The antibody in this walk-through had to settle on a patch of protein surface that asks for several things at once. Part of the patch is a helix whose exposed face alternates between charged side chains, both acidic and basic, and small alanines that offer only shallow greasy footholds. Around it lie loops carrying histidines, prolines and a phenylalanine. A binder must therefore answer charge with charge or hydrogen bonds, fill the shallow spots with side chains of the right shape, and avoid burying a charge without a partner. The target is a peptidase of the M15A family. All structures and outcomes here were computed, each effect coming from a comparison of interface scores given by a structure prediction model, and none was measured.

The target sequence: MRTLFRVALGCVLSLGLLSPAEAVEKKKRHFFMKHDTTVAYTLQRVSVKANCFPDELKAILAHIAKQTGKKPVVTSGHRPRSGRSQHSHCFAADIRVPGVSEKKIVAAARSAPGIGGIGRYCNGIVHVDIGPKRTWNYC

The starting antibody, heavy-chain variable domain then light-chain variable domain: VH: QVQLVESGGGLVKPGGSLRLSCVSSGFDIDVYFISWVRQAPGGGLEWVANILVGFNLKYYVDSVKGRFTSSRDNTKNSLFLQLNSLRAEDTGIYYCTRLFFSPANWGQGTLVTVSS VL: DVVLTQSPLSLPVILGQPASISCRSSQSLQYSGGISFLNWFQQRPGQSPRRLIYKVSNRDSGVPERFSGSGSGTDFTLEISRVEAEDVGIYYCMQTMQKPYTFGQGTKVEIK

A model of the two together, with the target as the first chain:
């Protein structure tokens, strides 16, 4: 009887424990928020121009970060000499999300508030912008 | 339904402090920019702040930098705007808004009066 | 900072007639081929502001078709094709292209 009470108490205490999946998700969310105290994304290298990103574009990147569970890496931002591209206006980001497929990035982008163009390049990079709604595939 | 509700306004003397609250429902406040906009007596509108609190992105108009700060209310789907070192020119109705979404959402506003 | 100047500041209107409000920016809000982040808000008496138009010409969800926006560069216009009694209030333009975000001084619309 006394040994069964300890086993039963141990089982009751285990009801308060997070499952491995819940613990990973909680840790991932906590880690993401602490590491991203200043930005919703990272830059692939210091030469990537993102200082002029409008808050609308930052909100799209934050939404993708939430949907995929990882913050995007911006591989290209402002490109002043790119003609009619939304990159020329600082309205676009080319991104990858580590360990996340282009299809999943596109799905996250489609649900982002204020999303404009979405483009695939079939190299792990997805284009997102705040211009007119359109999609393309350069595969 | 999306709603935003401001609270915490009141009458304070110059140099005083207030803490405004913006409570949201119908969306996750951590992943949308919340803008603070104030309306002076006489009707003028001024953008005060953009806060993406889940990513600690906080932008303020120069006239309030160092005096106003923002934080997450961990007990609700809401954020605080701490107003310190208040001046007479800070008097107005303070709105929290979600401008970077369609449709945009506005709260009802909370009145801040700074008067000797 | 970008200064937005509205014209007129007071606009008496006749029910059923068109009305037009101008907003001029001190700086271009447009790069070559780009979109301008110029918005229009309505504030009815005793109410919070309500966005009517974003990105120059897009109506926000639930905004009646009688409201339209146009313009480019430094010159922007809000039009009401047929004024209704509920259109009374103050109208503001706002730019969200560069910080600090700025509003025009407002246009008060009244029924004549």
């Amino acid at each position: 009887m006394r040994t069964l009470f300890r086993v039963a108490l141990g089982c009751v205490l285990s009801l308060g424990l997070l499952s491995p999946a819940e613990a990973v998700e909680k840790k991932k969310r906590h880690f993401f928020m602490k590491h991203d105290t200043t930005v919703a994304y990272t830059l692939q290298r210091v030469s990537v121009k993102a200082n002029c990103f409008p808050d609308e574009l930052k909100a799209i990147l934050a939404h993708i970060a939430k949907q995929t569970g990882k913050k995007p890496v911006v591989t290209s931002g402002h490109r002043p000499r790119s003609g009619r591209s939304q990159h020329s206006h600082c309205f676009a980001a080319d991104i990858r999300v580590p360990g996340v497929s282009e299809k999943k990035i596109v799905a996250a982008a489609r649900s982002a508030p204020g999303i404009g163009g979405i483009g695939r390049y079939c190299n792990g990079i997805v284009h997102v912008d705040i211009g007119p709604k359109r999609t393309w595939n350069y595969c | 339904q999306v709603q935003l509700v401001e609270s915490g306004g009141g009458l304070v003397k110059p140099g005083g402090s207030l803490r405004l609250s913006c409570v949201s429902s119908g969306f996750d406040i951590d992943v949308y920019f919340i803008s603070w906009v104030r309306q002076a007596p006489g009707g003028g509108l001024e953008w005060v702040a953009n806060i993406l609190v889940g990513f600690n992105l906080k932008y303020y108009v120069d006239s309030v930098k160092g005096r106003f700060t923002s934080s997450r209310d961990n007990t609700k789907n809401s954020l605080f705007l701490q107003l310190n070192s208040l001046r007479a020119e800070d008097t107005g109705i303070y709105y929290c808004t979600r401008l970077f979404f369609s449709p945009a959402n506005w709260g009802q506003g909370t009145l801040v009066t700074v008067s000797s | 900072d970008v200064v937005l100047t509205q014209s007129p500041l007071s606009l008496p209107v006749i029910l059923g007639q068109p009305a037009s409000i101008s907003c001029r920016s001190s700086q271009s809000l447009q790069y070559s081929g780009g979109i301008s982040f110029l918005n229009w808000f309505q504030q009815r008496p005793g109410q919070s502001p309500r966005r009517l138009i974003y990105k120059v010409s897009n109506r926000d969800s639930g905004v009646p078709e009688r409201f339209s926006g146009s313009g480019s560069g430094t010159d922007f216009t809000l039009e009401i094709s047929r004024v209704e009694a509920e259109d009374v209030g103050i109208y503001y333009c706002m730019q969200t292209m560069q910080k600090p975000y700025t509003f025009g001084q407002g246009t008060k619309v009244e029924i004549k």

Residues are numbered sequentially along each chain, not by an antibody numbering scheme. In the starting model, heavy-chain F33 and F100 lay against the target helix at D55, with F33 also reaching A59 and F100 reaching E56. Heavy-chain F55 covered the alanines A40, A62 and A65, while heavy-chain D28 formed a salt bridge with K66. On the light chain, F37 sat among E56, F91 and I130, and Y101 hydrogen-bonded to D55. This was the first template.

The first design carried light-chain K99→M, in CDR-L3. K99 formed a salt bridge with the target's D55, though it also sat close to K58, a like charge. The design was predicted to bind far worse, and the template stayed as it was. The model placed M99 in no dependable position. Methionine is neutral and cannot pair with D55, which probably mattered more than relief from K58.

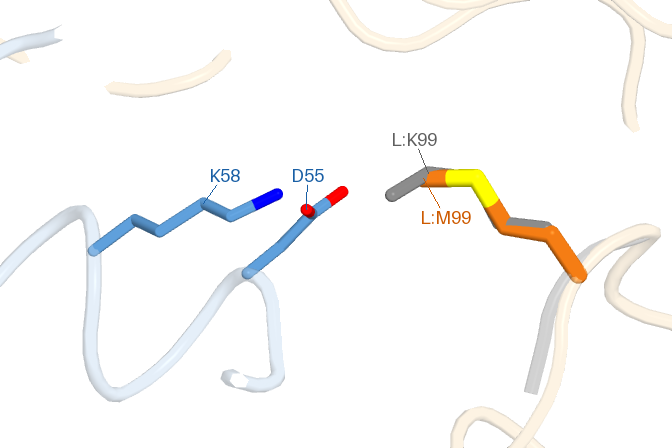
Light-chain K99→M modelled onto the earlier design's pose, with the old side chain in gray, the new one in orange and target residues D55 and K58 in blue. Throughout, dashed lines are the polar contacts of just the one model drawn; the text goes by what most predictions agree on, which may be fewer bonds.

Next came light-chain T96→S, also in CDR-L3. T96 made only marginal contact with the target's E56. This design ranked higher than the template and replaced it, so S96 was carried forward. S96 itself had no lasting contact. The whole pose shifted, and two contacts disappeared: heavy-chain L57 against V39, and the light-chain Y101 hydrogen bond to D55. The contacts do not explain the predicted gain.

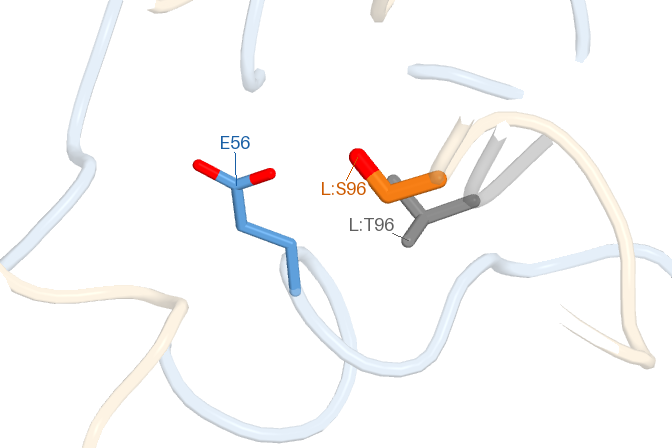
Light-chain T96→S beside target residue E56.

Three replacements were then made together: heavy-chain Y32→E + heavy-chain N50→Y + light-chain G34→D. Y32, in CDR-H1, lay against the target's P113; N50, in CDR-H2, hydrogen-bonded to D55; and G34, in CDR-L1, gave a backbone hydrogen bond to H89. The trio was predicted to impair binding severely, and the template was kept. None of the new side chains had a reliable modelled position. Two of them added negative charge, which may have suited this surface poorly, but the design cannot show which replacement did the damage.

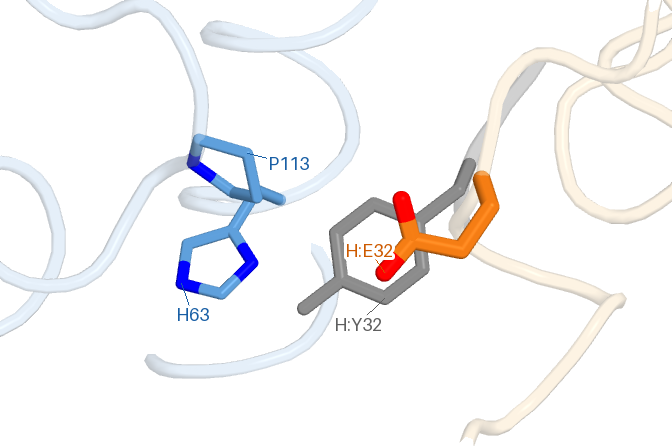
Heavy-chain Y32→E modelled onto the earlier design's pose, near target residues H63 and P113.

Another trio followed: heavy-chain F33→L + heavy-chain Y59→K + light-chain Y31→G. F33 covered D55 and A59 of the target. Y59, in CDR-H2, touched D55 and hydrogen-bonded to K58, and light-chain Y31 lay against H89. Predicted affinity fell sharply, and the template was retained. The model gave no trustworthy placement for the new residues. Three aromatic rings were lost at once, a likely cost in contact area, though their separate shares are unknown.

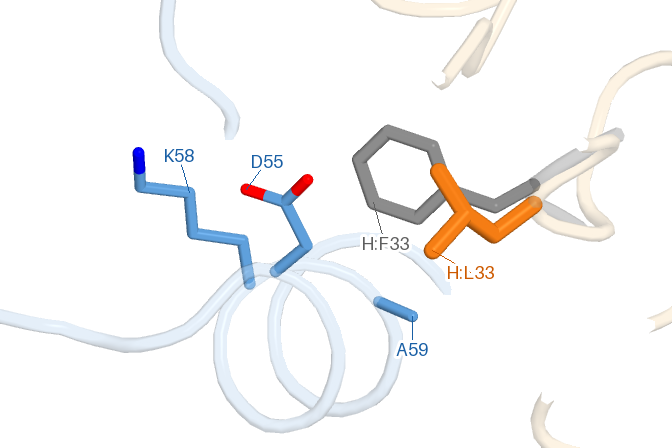
Heavy-chain F33→L modelled onto the earlier design's pose, near target residues D55, K58 and A59.

Heavy-chain V31→T was tested alone. V31, in CDR-H1, rested against the target's K66. The design ranked lower, so V31 stayed in the template. T31 still touched K66, and light-chain Y101 even regained its hydrogen bond to D55. Threonine is close to valine in size but more polar; the listed contacts do not account for the predicted loss.

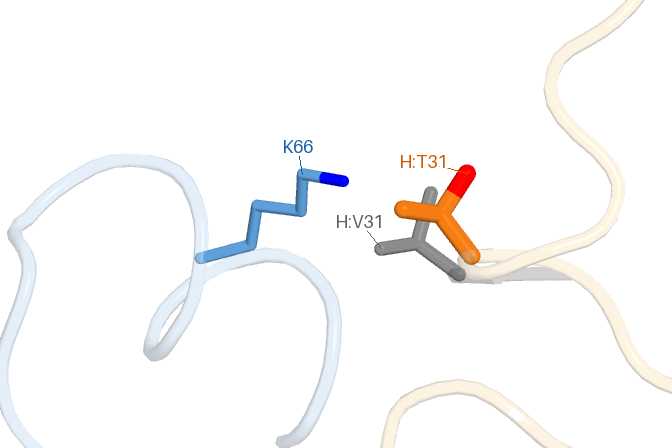
Heavy-chain V31→T beside target residue K66.

Attention moved to CDR-H3 with heavy-chain F101→N, which exchanged a large aromatic ring for a small polar side chain. F101 had lain against the target's P113. The replacement was predicted to improve binding, and N101 entered the template. N101 made only slight contact with P113, while heavy-chain D28 came to rest on the target's K28 and heavy-chain F33 on K58. Those new contacts may have compensated for the lost ring, though they are a thin explanation.

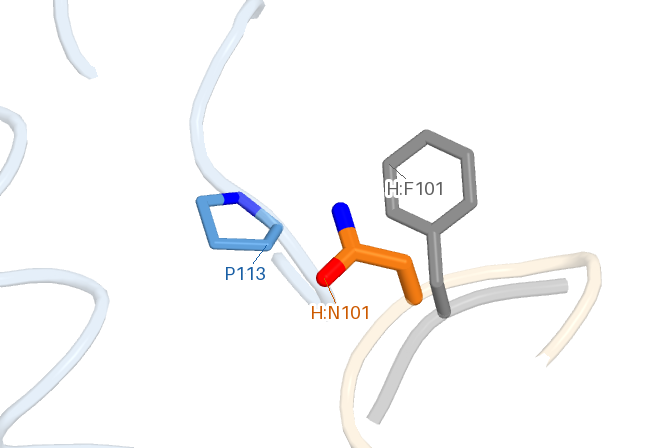
Heavy-chain F101→N beside target residue P113.

In CDR-H2, heavy-chain L52→F put an aromatic ring where a smaller aliphatic side chain had been. L52 had only grazed the target's A62. This design was predicted to destabilize the complex badly, and L52 was kept. F52 had no dependable modelled position. One plausible reading is that the bulkier ring did not fit this pose.

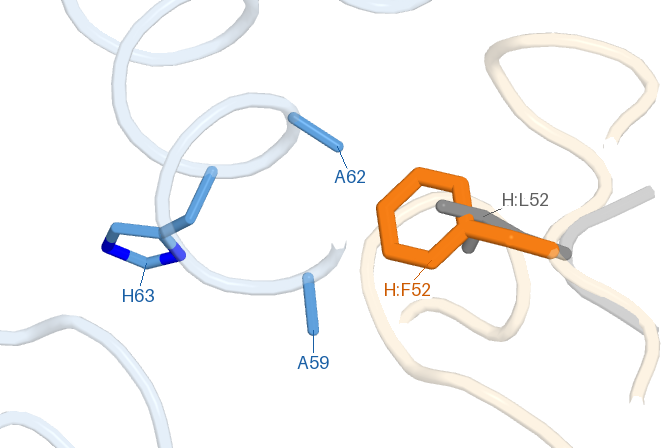
Heavy-chain L52→F modelled onto the earlier design's pose, near target residues A59, A62 and H63.

Heavy-chain V31→T was then repeated, now with N101 in the template. Here V31 touched both F32 and K66 of the target. Predicted affinity was essentially unchanged, and the template kept its valine. T31 held K66 but no longer F32, and heavy-chain D28 lost its contact with K28. The similar size of the two side chains may explain the tolerance, but the contacts do not say why the same replacement had ranked lower before.

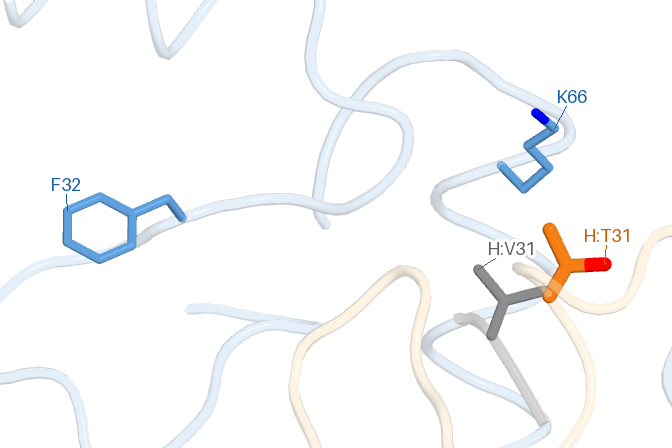
Heavy-chain V31→T beside target residues F32 and K66.

Light-chain K99→M also returned against the newer template. K99 still formed its salt bridge with D55 and still sat near K58. Once more the design was predicted to bind far worse, and K99 remained. M99 again lacked a reliable position, consistent with the idea that, in this pose, D55 needed a positively charged partner.

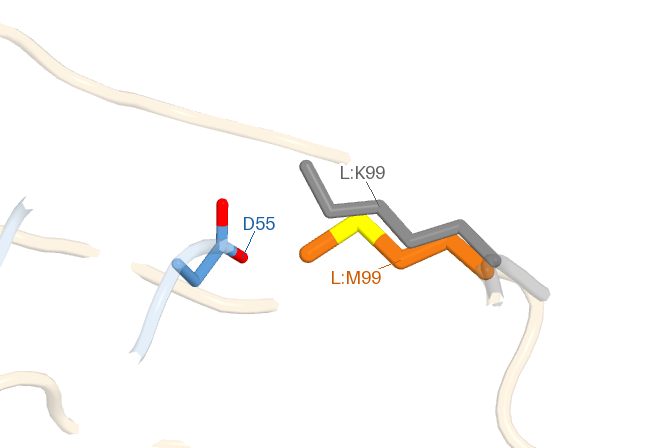
Light-chain K99→M modelled onto the earlier design's pose, near target residue D55.

Light-chain S96→D brought a negative charge to the residue that had only brushed the target's E56. The design ranked level with the template, which was left unchanged. D96 made no steady contact itself, but light-chain S32 gained a hydrogen bond to H89 and light-chain K55 a salt bridge with E56. Any benefit from those may have been offset by placing an acid near acidic E56.

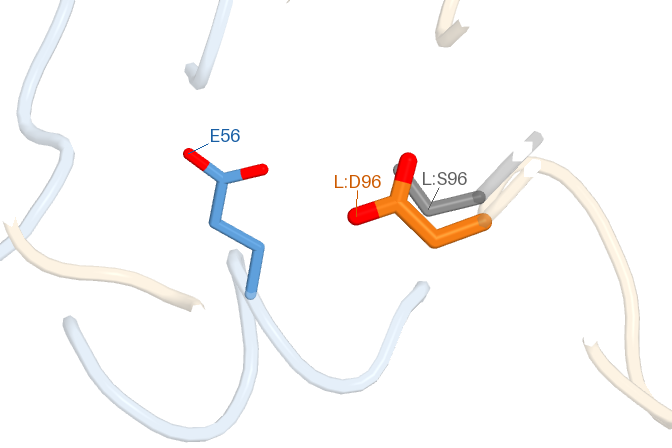
Light-chain S96→D beside target residue E56.

The next design joined three replacements: heavy-chain L52→F + light-chain S96→T + light-chain K99→M. In the template, L52 and S96 made only marginal contacts, with A62 and E56 respectively, whereas K99 held the salt bridge with D55. Together the three were predicted to bind far better, and all of them entered the template. The pose shifted. F52 now lay against A62 and K66, T96 had no steady contact, and M99 only skimmed D55. Heavy-chain V31 gained contact with H63, including a backbone hydrogen bond, and heavy-chain Y32 reached H63 too, while heavy-chain contacts with the target's K28 and F32 were lost. The new aromatic contact of F52 probably helped, but no variant separated the three replacements, so the credit belongs to the combination.

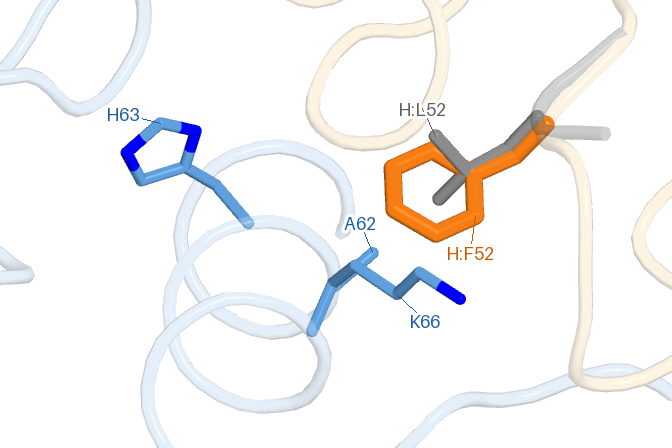
Heavy-chain L52→F in the new pose, with the old binder laid over it, near target residues A62, H63 and K66.

On this new template, three light-chain residues were replaced together: Y31→D + F37→A + Y101→K. Y31 hydrogen-bonded to the backbone of C52 and lay against P54 and F91. F37 filled a space among P54, E56, F91 and I130, and Y101 hydrogen-bonded to D55. The design ranked far lower, and the template held. No new side chain was placed with confidence. Losing two aromatic rings from a largely nonpolar part of the target is a likely cause, though the contribution of each replacement cannot be told apart.

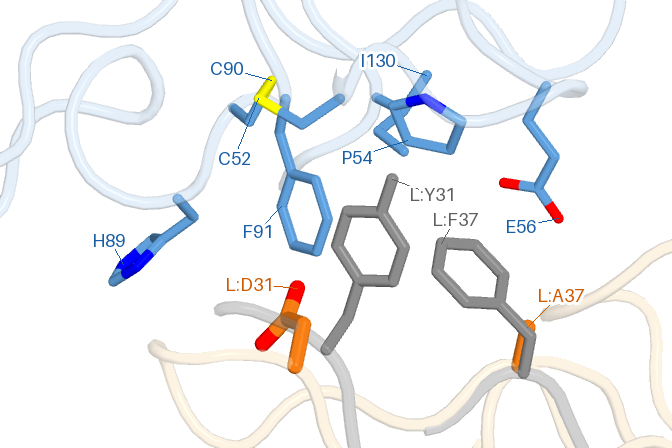
Light-chain Y31→D and F37→A modelled onto the earlier design's pose, near target residues C52, P54, E56, H89, C90, F91 and I130.

Heavy-chain Y32→S was a single replacement in CDR-H1. Y32 lay against H63 and P113 and hydrogen-bonded to the backbone of S111. The design was predicted to bind far worse, and Y32 stayed. S32 had no dependable position. Serine keeps a hydroxyl but has no ring, so the lost aromatic surface is the likeliest reason.

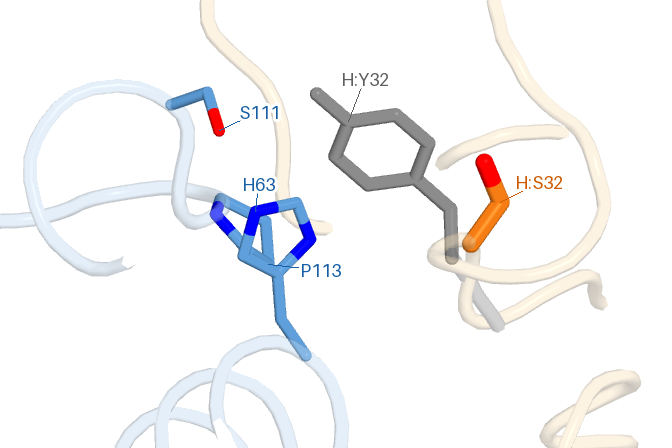
Heavy-chain Y32→S modelled onto the earlier design's pose, near target residues H63, S111 and P113.

Light-chain Y101→E, again a single replacement, changed the residue that hydrogen-bonded to the target's D55. It was predicted to weaken binding greatly, and the template was unchanged. E101 could not be placed reliably. Glutamate would set one negative charge near another, a probable source of repulsion.

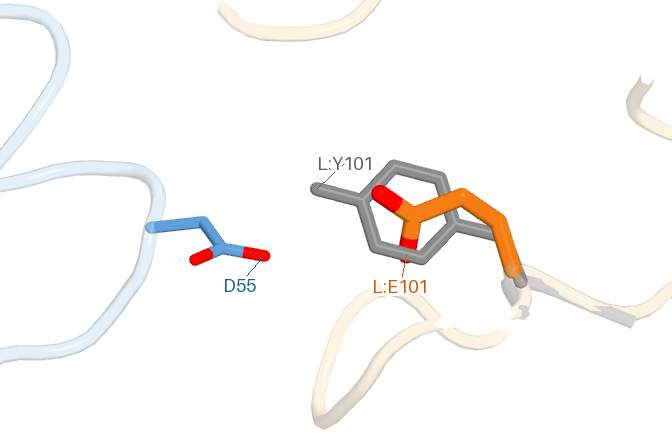
Light-chain Y101→E modelled onto the earlier design's pose, near target residue D55.

A further trio combined heavy-chain Y32→I + light-chain G33→D + light-chain I35→P. Y32 had the contacts with H63, P113 and S111 already described, G33 lightly met H89, and I35 lay against F91. Predicted affinity dropped steeply, and none of the three was adopted. Their positions were all uncertain in the model. Isoleucine is greasy but has neither ring nor hydroxyl, which may have contributed; the two light-chain replacements confound the result.

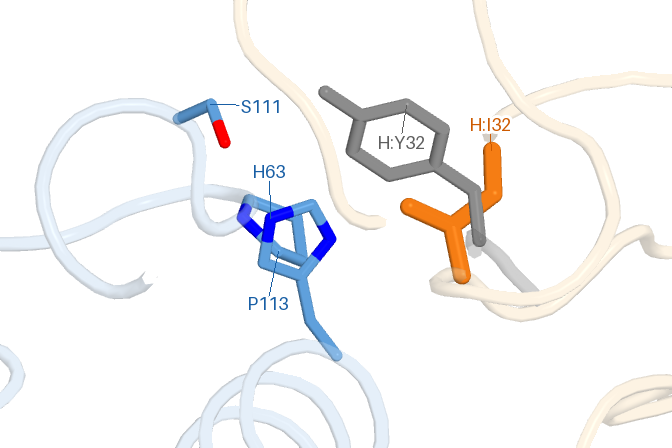
Heavy-chain Y32→I modelled onto the earlier design's pose, near target residues H63, S111 and P113.

The last design carried heavy-chain F52→D, which put a small acid in place of the ring lying against A62 and K66. It was predicted to destabilize the complex strongly, so F52 was retained. D52 had no reliable placement. An acid might have been expected to attract K66, but that possible benefit apparently did not make up for the lost nonpolar contact.

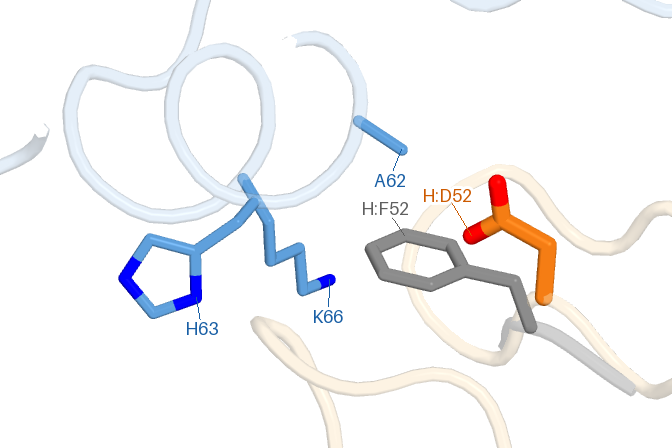
Heavy-chain F52→D modelled onto the earlier design's pose, near target residues A62, H63 and K66.

The best design overall was therefore the one that joined heavy-chain F52 with light-chain T96 and M99, on top of the earlier heavy-chain N101. It ranked far higher than the starting antibody, from which it differed at three positions: heavy-chain L52→F and F101→N, and light-chain K99→M. Light-chain position 96 had gone back to its original threonine.

The final antibody, heavy-chain variable domain then light-chain variable domain: VH: QVQLVESGGGLVKPGGSLRLSCVSSGFDIDVYFISWVRQAPGGGLEWVANIFVGFNLKYYVDSVKGRFTSSRDNTKNSLFLQLNSLRAEDTGIYYCTRLFNSPANWGQGTLVTVSS VL: DVVLTQSPLSLPVILGQPASISCRSSQSLQYSGGISFLNWFQQRPGQSPRRLIYKVSNRDSGVPERFSGSGSGTDFTLEISRVEAEDVGIYYCMQTMQMPYTFGQGTKVEIK

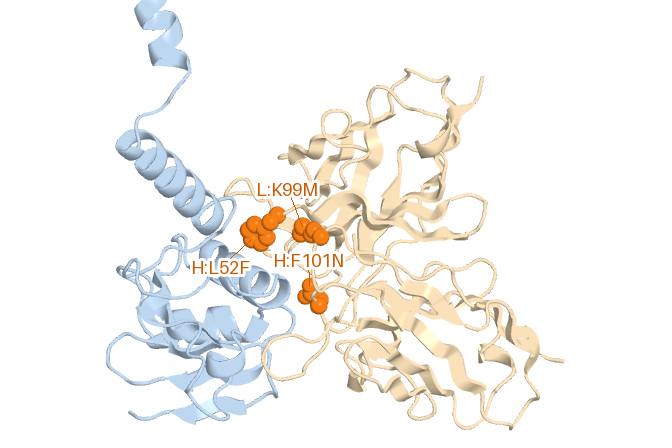
The whole final complex, with the target in pale blue, the binder in pale orange, and the side chains that differ from the start shown as orange spheres.

What, then, did this target want from a binder? On the heavy chain, the predictions favored an aromatic residue at position 32, where tyrosine met H63 and P113 and hydrogen-bonded to the backbone of S111. Serine alone was costly there, and glutamate and isoleucine failed in company with other changes. They also favored phenylalanine at position 52, against A62 and K66, but only in the shifted pose: the same ring alone in the earlier pose ranked far lower, and aspartate was poor in the later one. At position 101, small, polar asparagine was preferred to phenylalanine. Position 31 accepted valine, with threonine ranging from equal to worse in the earlier poses.

On the light chain, tyrosine at 101 suited D55, and an acid there was best avoided. Y31 and F37 supplied aromatic surface near P54 and F91 and seemed worth keeping, although they were only replaced alongside other residues. Position 99 depended on its surroundings: lysine was favored while it paired with D55, yet methionine belonged to the best combination. Position 96 touched little, and its small effects were hard to read from contacts.

The broader lesson is that the predictions favored keeping aromatic side chains over the helix and its neighboring loops, and keeping acids away from D55. They also warned against judging a replacement in one pose only, since two that ranked far lower alone were part of the combination that ranked highest.